# Recognition of a Fish CARD Protein by a Nanobody

The target was a CARD domain-containing protein from the marine medaka, *Oryzias melastigma*, possibly represented here by a single domain.

Target sequence: MKDHEQQNSSLHTEKLRRKRLAFIEKVSHPTLNTLLLKMCQCGVITSSEEENIRAENHRSERARLLWDTVTNKGASSILIEKLKDEDEFCFEYLILNCSQF

The starting binder was a 121-residue nanobody (VHH).

Starting sequence: QVQLVESGGGLVQAGGSLRLSCTASGYISSFNILAWYRQAPGKERELVAAIFKNGITEYADSVKGRFTISRDNTKNTVSLQMDSLKPEDTAVYYCNALRINRARASANEFWGQGTQVTVSS

Here is the predicted structure of the unmutated complex.
């Protein structure tokens, strides 16, 4: 195991964690609902997962569930790509909060 | 190559004011985000304020209502007005500019060398 690979993996994990925090902080309810629909439409999440996430009434909890569900499937890049088109401010805020590395 | 140069730092009494300026060698209108960060001795660098190309601003909770970030594209400057200064605001302040690559979801970052702000009690 090389130090560069371990160090790079830690950096990637930290950037994802910062993006997660920024997403939860800034994503709006309307953007969340659109992203939920798009993640289900493109097959990243199931209809059952969409129902569970939509059942969460609090914005920040819904955001956390969506992000974690998508990330557990290794599809965070797809979510961020859709966010870029739906809410450019939230997207740029994510970039700001992980750019320090 | 973009250079960012800060000015306006110094020593000030608590309750006083300072205005920091940052001048870029290229056009600041080319950046998506302009920001000020600060770093106190023994602490991690932290975001103080950011201004987005569309004019939206963001502030750290600790400075909300006391600090104001502004941009003047004509003078090619970004500024931080700091009012009601406290000893806890003592730090080196850094100008920061981001040019976002939308396709890669990443940014090129540019940093100034920093300017010292010291708030005495």
């Amino acid at each position: 195991m090389k130090d560069h690979e371990q160090q790079n993996s830690s950096l990637h994990t930290e950037k994802l964690r910062r993006k997660r925090l920024a997403f939860i902080e800034k994503v709006s309810h309307p953007t969340l609902n659109t992203l939920l629909l798009k993640m289900c439409q493109c097959g990243v999440i199931t209809s059952s997962e969409e129902e569970n996430i939509r059942a969460e009434n609090h914005r920040s909890e819904r955001a956390r569930l969506l992000w974690d569900t998508v990330t557990n499937k290794g599809a965070s890049s797809i979510l961020i790509e859709k966010l870029k088109d739906e809410d450019e401010f939230c997207f740029e805020y994510l970039i700001l909060n992980c750019s320090q590395f | 190559q973009v250079q960012l140069v800060e000015s306006g730092g110094g020593l000030v009494q608590a309750g006083g004011s300072l205005r920091l300026s940052c001048t870029a060698s290229g056009y600041i209108s080319s950046f998506n985000i302009l920001a000020w960060y600060r770093q106190a001795p023994g602490k991690e660098r932290e975001l103080v304020a950011a201004i987005f190309k569309n004019g939206i601003t963001e502030y750290a909770d600790s400075v909300k209502g006391r600090f104001t970030i502004s941009r003047d594209n004509t003078k090619n400057t970004v500024s931080l007005q700091m009012d009601s200064l406290k000893p806890e605001d003592t730090a080196v302040y850094y100008c920061n500019a981001l040019r976002i690559n939308r396709a890669r979801a990443s940014a090129n970052e540019f940093w100034g060398q920093g300017t010292q702000v010291t708030v005495s009690s």

The site was largely helical, mixing the target's hydrophobic Phe89, Phe91, Tyr93, Ile95 and Leu96 with charged residues such as Lys26, Lys84, Glu88 and Glu92. Numbering runs sequentially along each chain and follows no antibody scheme.

All structures, and all judgments of whether binding rose, fell or held, came from computation, not measurement. Each candidate was built from the incumbent, the best design up to that point, and compared with it.

## 1. N54K and R102Y

In a word, the prediction for N54K in CDR2 with R102Y in CDR3 was "better." Asn54 had made no steady contact, whereas lysine formed a salt bridge with target Glu88. Tyr102 gave up arginine's salt bridges to target Asp85 and Glu88 and its backbone hydrogen bond to Lys84. It still lay against Lys84, reached Phe91 and hydrogen-bonded to Glu88 and Glu92, plausibly suiting a patch both aromatic and acidic. Neither substitution could be credited alone, and both entered the incumbent.

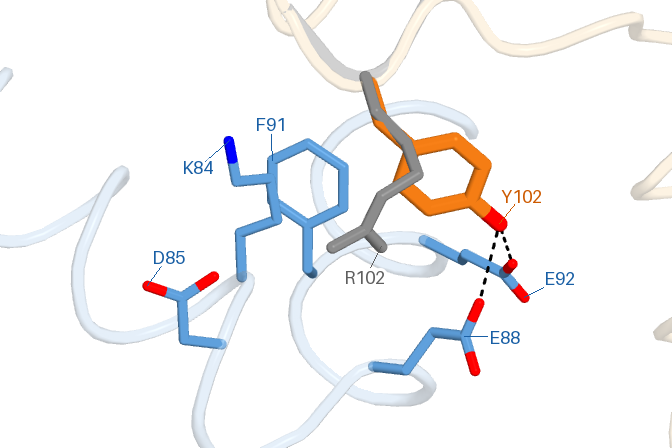
R102Y is shown with target Lys84, Asp85, Glu88, Phe91 and Glu92, with the old side chain gray, the new one orange and target residues blue. Only one of the repeated predictions is pictured each time, with dashes for its possible hydrogen bonds; the description keeps to bonds found in a majority of the models.

## 2. I56G

The I56G variant, altered in CDR2, was expected to bind on par with the incumbent. Ile56 had rested on target Phe89, and glycine made no steady contact. That contact seemed dispensable, perhaps because binder Phe52 and Glu58 also covered the ring. The incumbent stood.

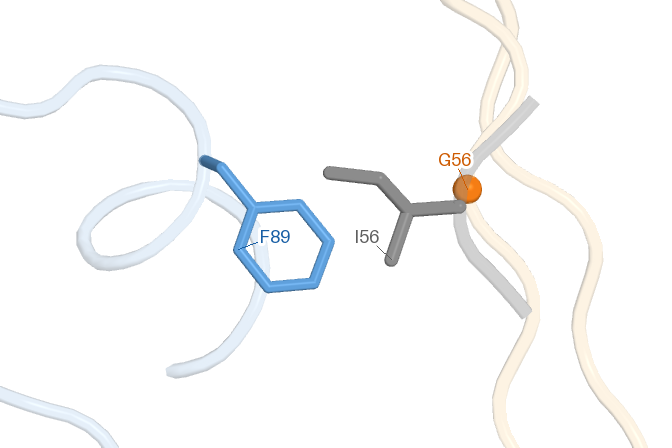
I56G is shown beside target Phe89.

## 3. I33F and L98I

Computationally, the binder carrying I33F in CDR1 and L98I in CDR3 bound far less favorably than the incumbent. Both new side chains kept target Leu96 and reached Gln100, but position 33 lost Glu92. Binder Phe52 and Ile100 gained Leu96, while Phe52 lost Phe89 and Glu92, and framework Tyr37 lost Gln100. The altered shapes apparently shifted the central packing, and the pair was dropped.

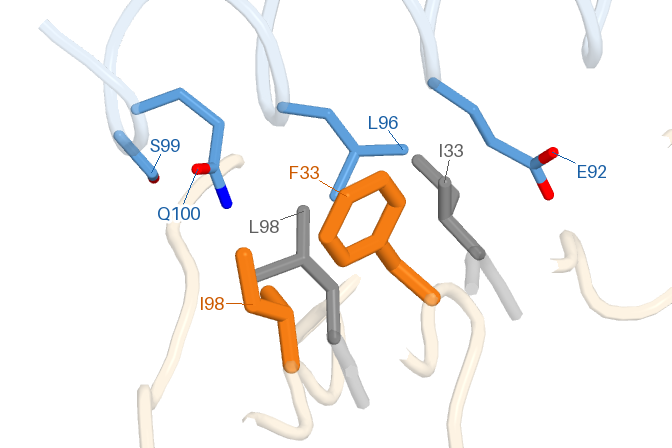
L98I and I33F are shown with target Glu92, Leu96, Ser99 and Gln100.

## 4. K53R and A103M

Set against the incumbent, the candidate with K53R in CDR2 and A103M in CDR3 was about equal in predicted binding. Lys53 had formed salt bridges with target Glu88 and Glu92, but arginine held no steady contact. Position 103 engaged the target as neither alanine nor methionine. The contacts did not explain why losing the bridges cost so little. Neither substitution was kept.

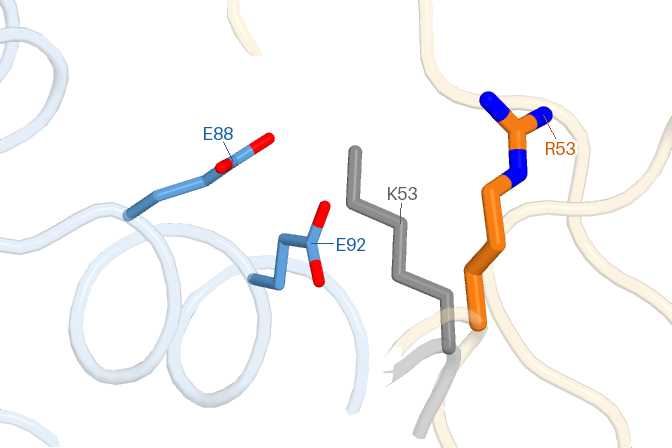
K53R is shown with target Glu88 and Glu92.

## 5. F52L and E58N

For F52L with E58N, both in CDR2, the computed call was that binding fell sharply. Phe52 had nestled against target Phe89, Glu92 and Tyr93, while Glu58 touched Phe89 and Tyr93 and paired with Lys26. The candidate could not be placed reliably on the target, so the loss of the ring could not be separated from the loss of the charge. It was discarded.

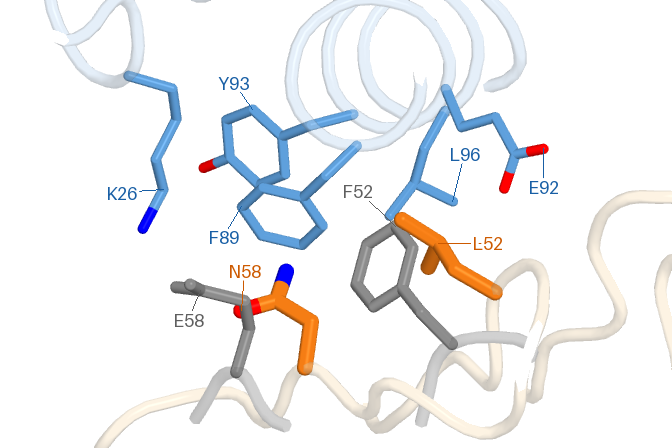
F52L and E58N are shown with target Lys26, Phe89, Glu92, Tyr93 and Leu96.

## 6. I33Y and F52D

I33Y in CDR1 with F52D in CDR2 was predicted to be highly unfavorable for binding, and no dependable complex emerged. Tyrosine added bulk where Ile33 had fitted against target Glu92 and Leu96. Aspartate replaced an aromatic ring with a negative charge near Glu92, inviting repulsion. Either could have been responsible, and neither was retained.

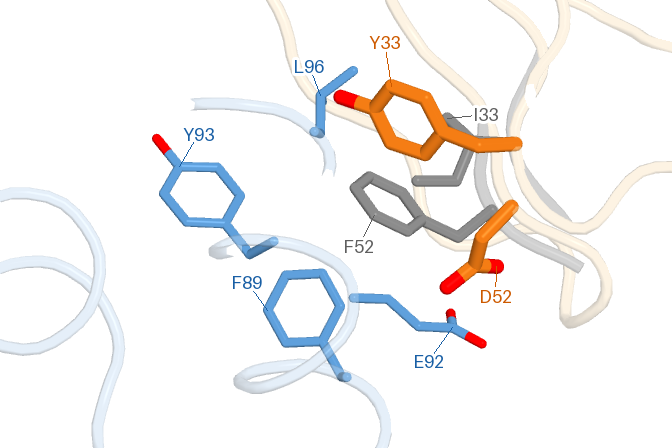
I33Y and F52D, laid onto the earlier design's pose, are shown with target Phe89, Glu92, Tyr93 and Leu96.

## 7. F52L

The modelled verdict on F52L alone was "much worse." Even with binder Glu58 intact, the binding arrangement became uncertain. Leucine preserved hydrophobic character, which suggested that target Phe89 and Tyr93 called for phenylalanine's broad, flat face. Phe52 stayed.

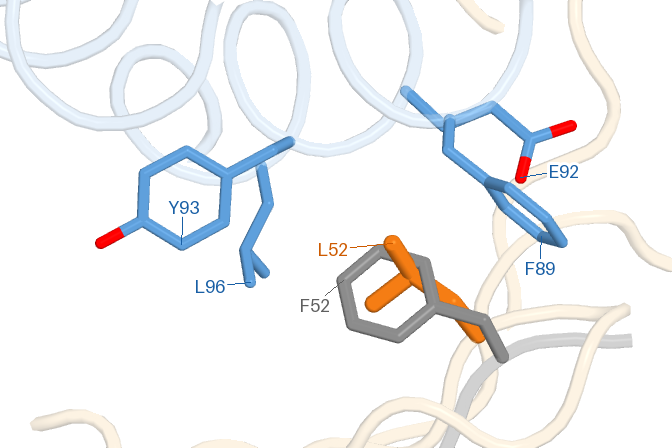
F52L is shown with target Phe89, Glu92, Tyr93 and Leu96.

## 8. Y102W

The Y102W variant, altered in CDR3, was expected to bind more weakly than the incumbent. Tryptophan lay against target Lys84, Glu88 and Phe91 and made a backbone hydrogen bond to Lys84, but tyrosine's hydrogen bonds to Glu88 and Glu92 disappeared. Binder Ile100 also lost Ile95, although Phe52 gained Leu96. The larger ring apparently could not make up for the missing hydroxyl, and Tyr102 remained.

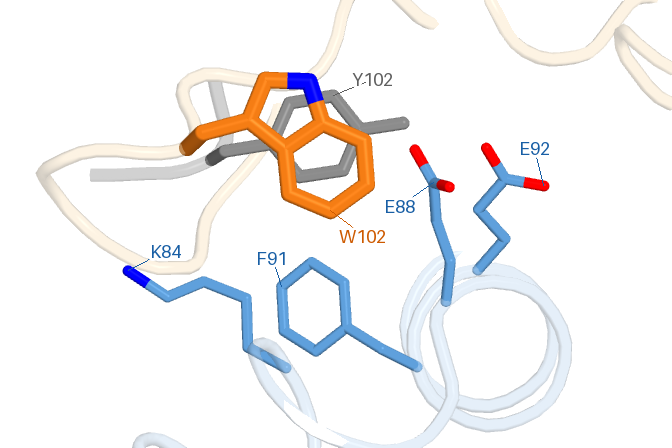
Y102W is shown with target Lys84, Glu88, Phe91 and Glu92.

## 9. I100V, S106D and E109Q

In the computation, the binder carrying I100V, S106D and E109Q, all in CDR3, compared favorably with the incumbent. Val100 kept target Ile95 and exchanged Glu92 for Phe91, a more natural partner for a hydrocarbon side chain. Gln109 stayed against Ser99 and added a hydrogen bond to its backbone, which an amide can donate and a carboxylate cannot. Asp106 only grazed Lys15 and Ile95.

Elsewhere, binder Asn32 hydrogen-bonded to Glu92, Phe52 reached Leu96, and Ala105 made a backbone hydrogen bond to Lys19. The gain belonged to the set, which was carried forward whole.

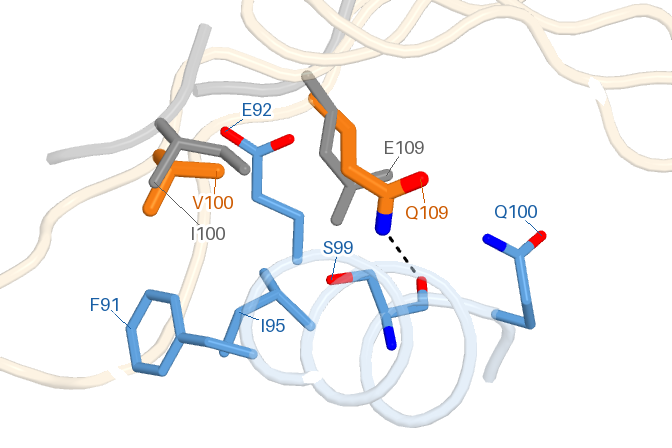
I100V and E109Q are shown with target Phe91, Glu92, Ile95, Ser99 and Gln100.

## 10. F52W, K54S and D106E

The candidate with F52W and K54S in CDR2 and D106E in CDR3 was far inferior to the incumbent in predicted binding, and yielded no trustworthy pose. Lys54 and Asp106 had been only marginally engaged, whereas Phe52 had touched target Phe89, Glu92, Tyr93 and Leu96. An oversized ring was therefore the likeliest cause, though it was not isolated. The incumbent stood.

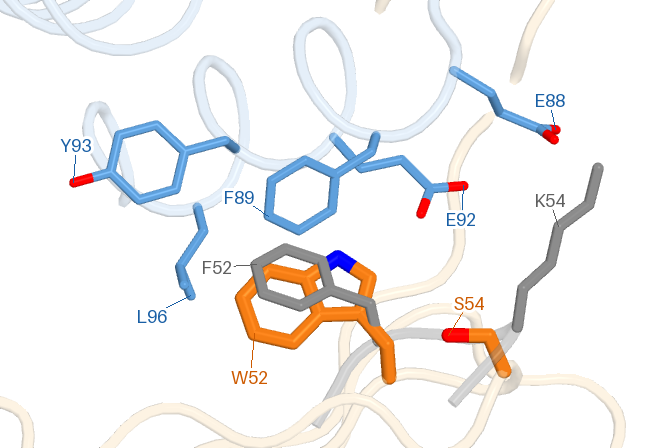
F52W and K54S are shown with target Glu88, Phe89, Glu92, Tyr93 and Leu96.

## 11. L98K and Y102R

With L98K and Y102R, both in CDR3, predicted binding went down. Lys98 left target Leu96 for Ser99, which binder Gln109 no longer rested against. Arg102 merely brushed Lys84, without tyrosine's contact with Phe91 or hydrogen bond to Glu88. Binder Asn32, Ile33 and Leu47 gained packing on Glu92, Ile95 and Leu96, respectively. Charged side chains seemed poor replacements on these partly hydrophobic surfaces, and the pair was set aside.

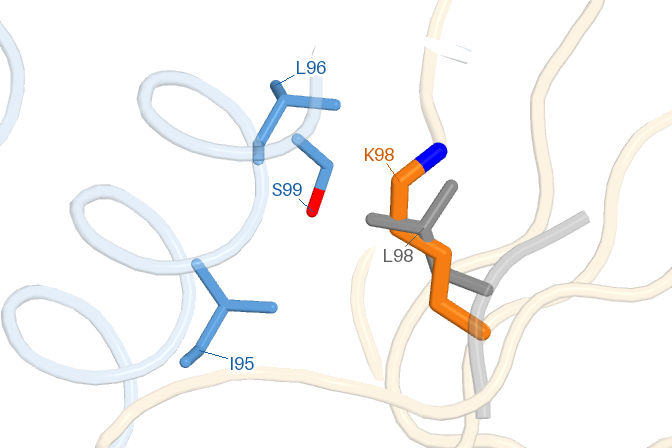
L98K is shown with target Ile95, Leu96 and Ser99.

## 12. N32H and N96L

N32H in CDR1 with N96L in CDR3 was computed to be roughly neutral for binding. His32 lost asparagine's hydrogen bond and only skimmed target Glu92. The binder's position 96 traded a glancing contact with target Gln100 for one with target Leu96. Binder Leu47 gained target Leu96, and Leu98 took over packing on Ser99 from Gln109. These small shifts may have cancelled, and the incumbent was unchanged.

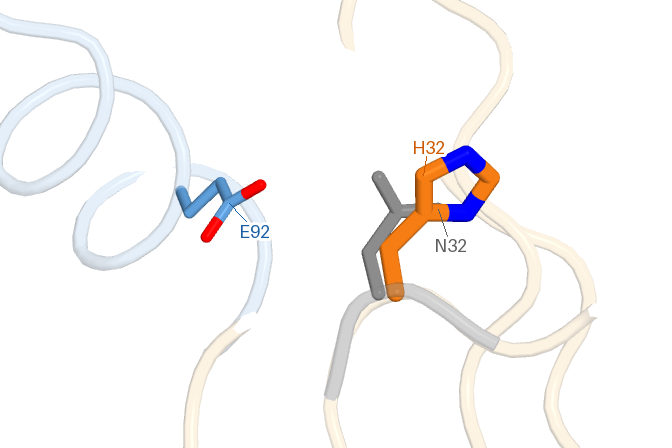
N32H is shown beside target Glu92.

## 13. F52M, V100Q and Y102L

For F52M in CDR2 with V100Q and Y102L in CDR3, the prediction came to "far worse." No reliable complex was obtained. The candidate lacked the ring that met target Phe89 and Tyr93, the hydrophobic valine against Phe91 and Ile95, and the hydroxyl that reached Glu88. Blame could not be apportioned, and none of the substitutions was kept.

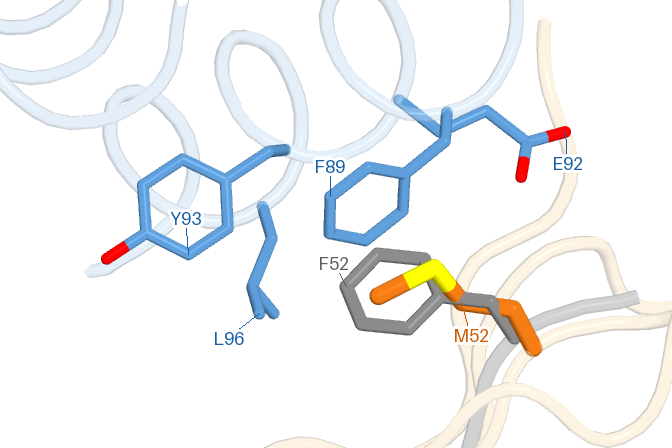
F52M, laid onto the earlier design's pose, is shown with target Phe89, Glu92, Tyr93 and Leu96.

## 14. L98I

The L98I variant, altered in CDR3, was expected to show weaker binding than the incumbent. Both isomers lay against target Leu96, so the contacts did not explain the decline. Branching closer to the backbone may have fitted less comfortably. Leu98 was retained.

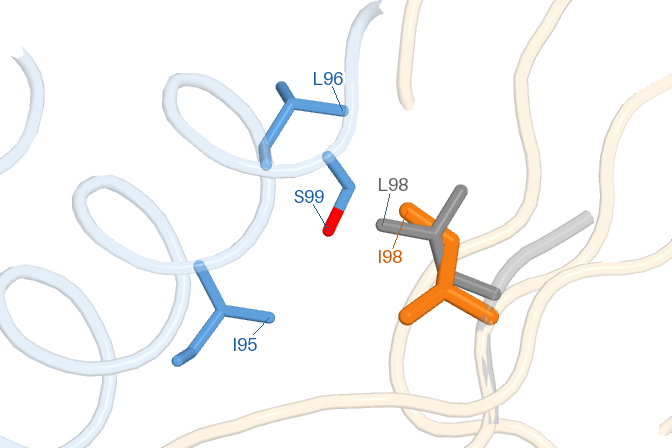
L98I is shown with target Ile95, Leu96 and Ser99.

## 15. N32Q

Computationally, the binder carrying N32Q in CDR1 bound more favorably than the incumbent. Yet the longer amide only grazed target Glu92, where asparagine had made a hydrogen bond, and binder Val100 lost Phe91. The contacts offered no explanation for the gain. This candidate became the incumbent.

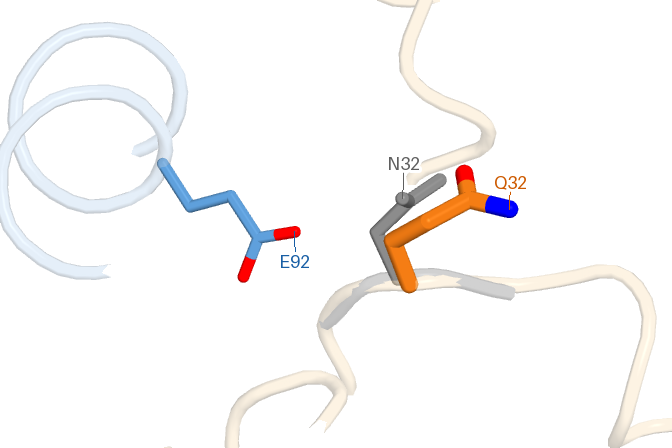
N32Q is shown beside target Glu92.

## 16. I33F

Set against the incumbent, the candidate with I33F in CDR1 was far inferior in modelled binding. Phe33 kept target Leu96 but lost Glu92, as did binder Phe52. Binder Tyr37 lost its hydrogen bond and packing with Gln100. New contacts from binder Gln32 and Val100 to Leu96, and from Lys54 to Phe89, did not compensate. As in candidate 3, the ring seemed too bulky to let its neighbors settle, and Ile33 stayed.

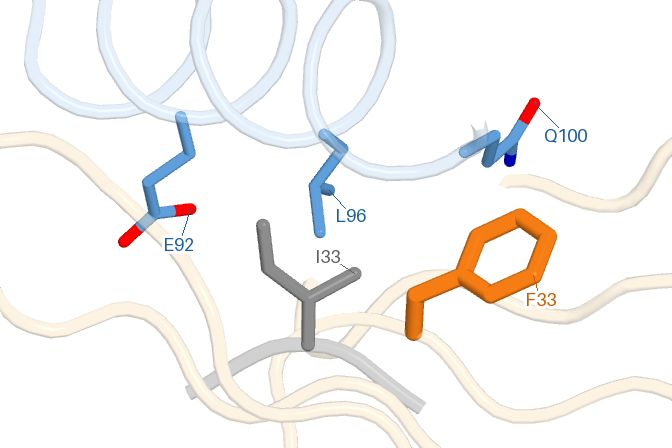
I33F is shown with target Glu92, Leu96 and Gln100.

## What the target asked of a binder

The best design was candidate 15, carrying N32Q, N54K, I100V, R102Y, S106D and E109Q. It was predicted to bind far better than the starting nanobody, through a confidently modelled interface.

Final sequence: QVQLVESGGGLVQAGGSLRLSCTASGYISSFQILAWYRQAPGKERELVAAIFKKGITEYADSVKGRFTISRDNTKNTVSLQMDSLKPEDTAVYYCNALRVNYARADANQFWGQGTQVTVSS

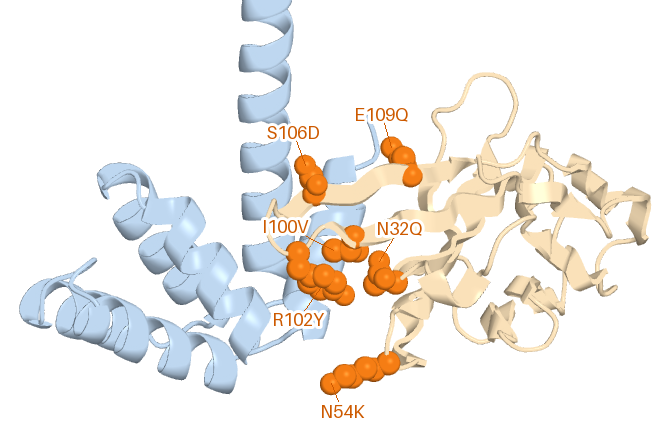
The final complex is shown with the target pale blue, the binder pale orange and side chains that differ from the start as orange spheres.

The predictions favored a closely fitted hydrophobic center: binder Phe52 against target Phe89, Tyr93 and Leu96, Ile33 and Leu98 on Leu96, and Val100 on Ile95. At binder position 102 they favored tyrosine, with a ring for target Lys84 and Phe91 and a hydroxyl for Glu88 and Glu92.

Around this center, the favored design set Lys53 and Lys54 against target Glu88, Glu58 against Lys26, Tyr37 against Gln100 and Gln109 against Ser99, although their individual worth was not established. Glutamine was preferred to asparagine at binder position 32, while positions 53, 56 and 103 appeared tolerant.

The predictions argued against aromatic bulk at binder position 33, isoleucine at 98, tryptophan at 102, and lysine at 98 combined with arginine at 102. Above all, they favored keeping Phe52, since every candidate that replaced it lost a dependable pose.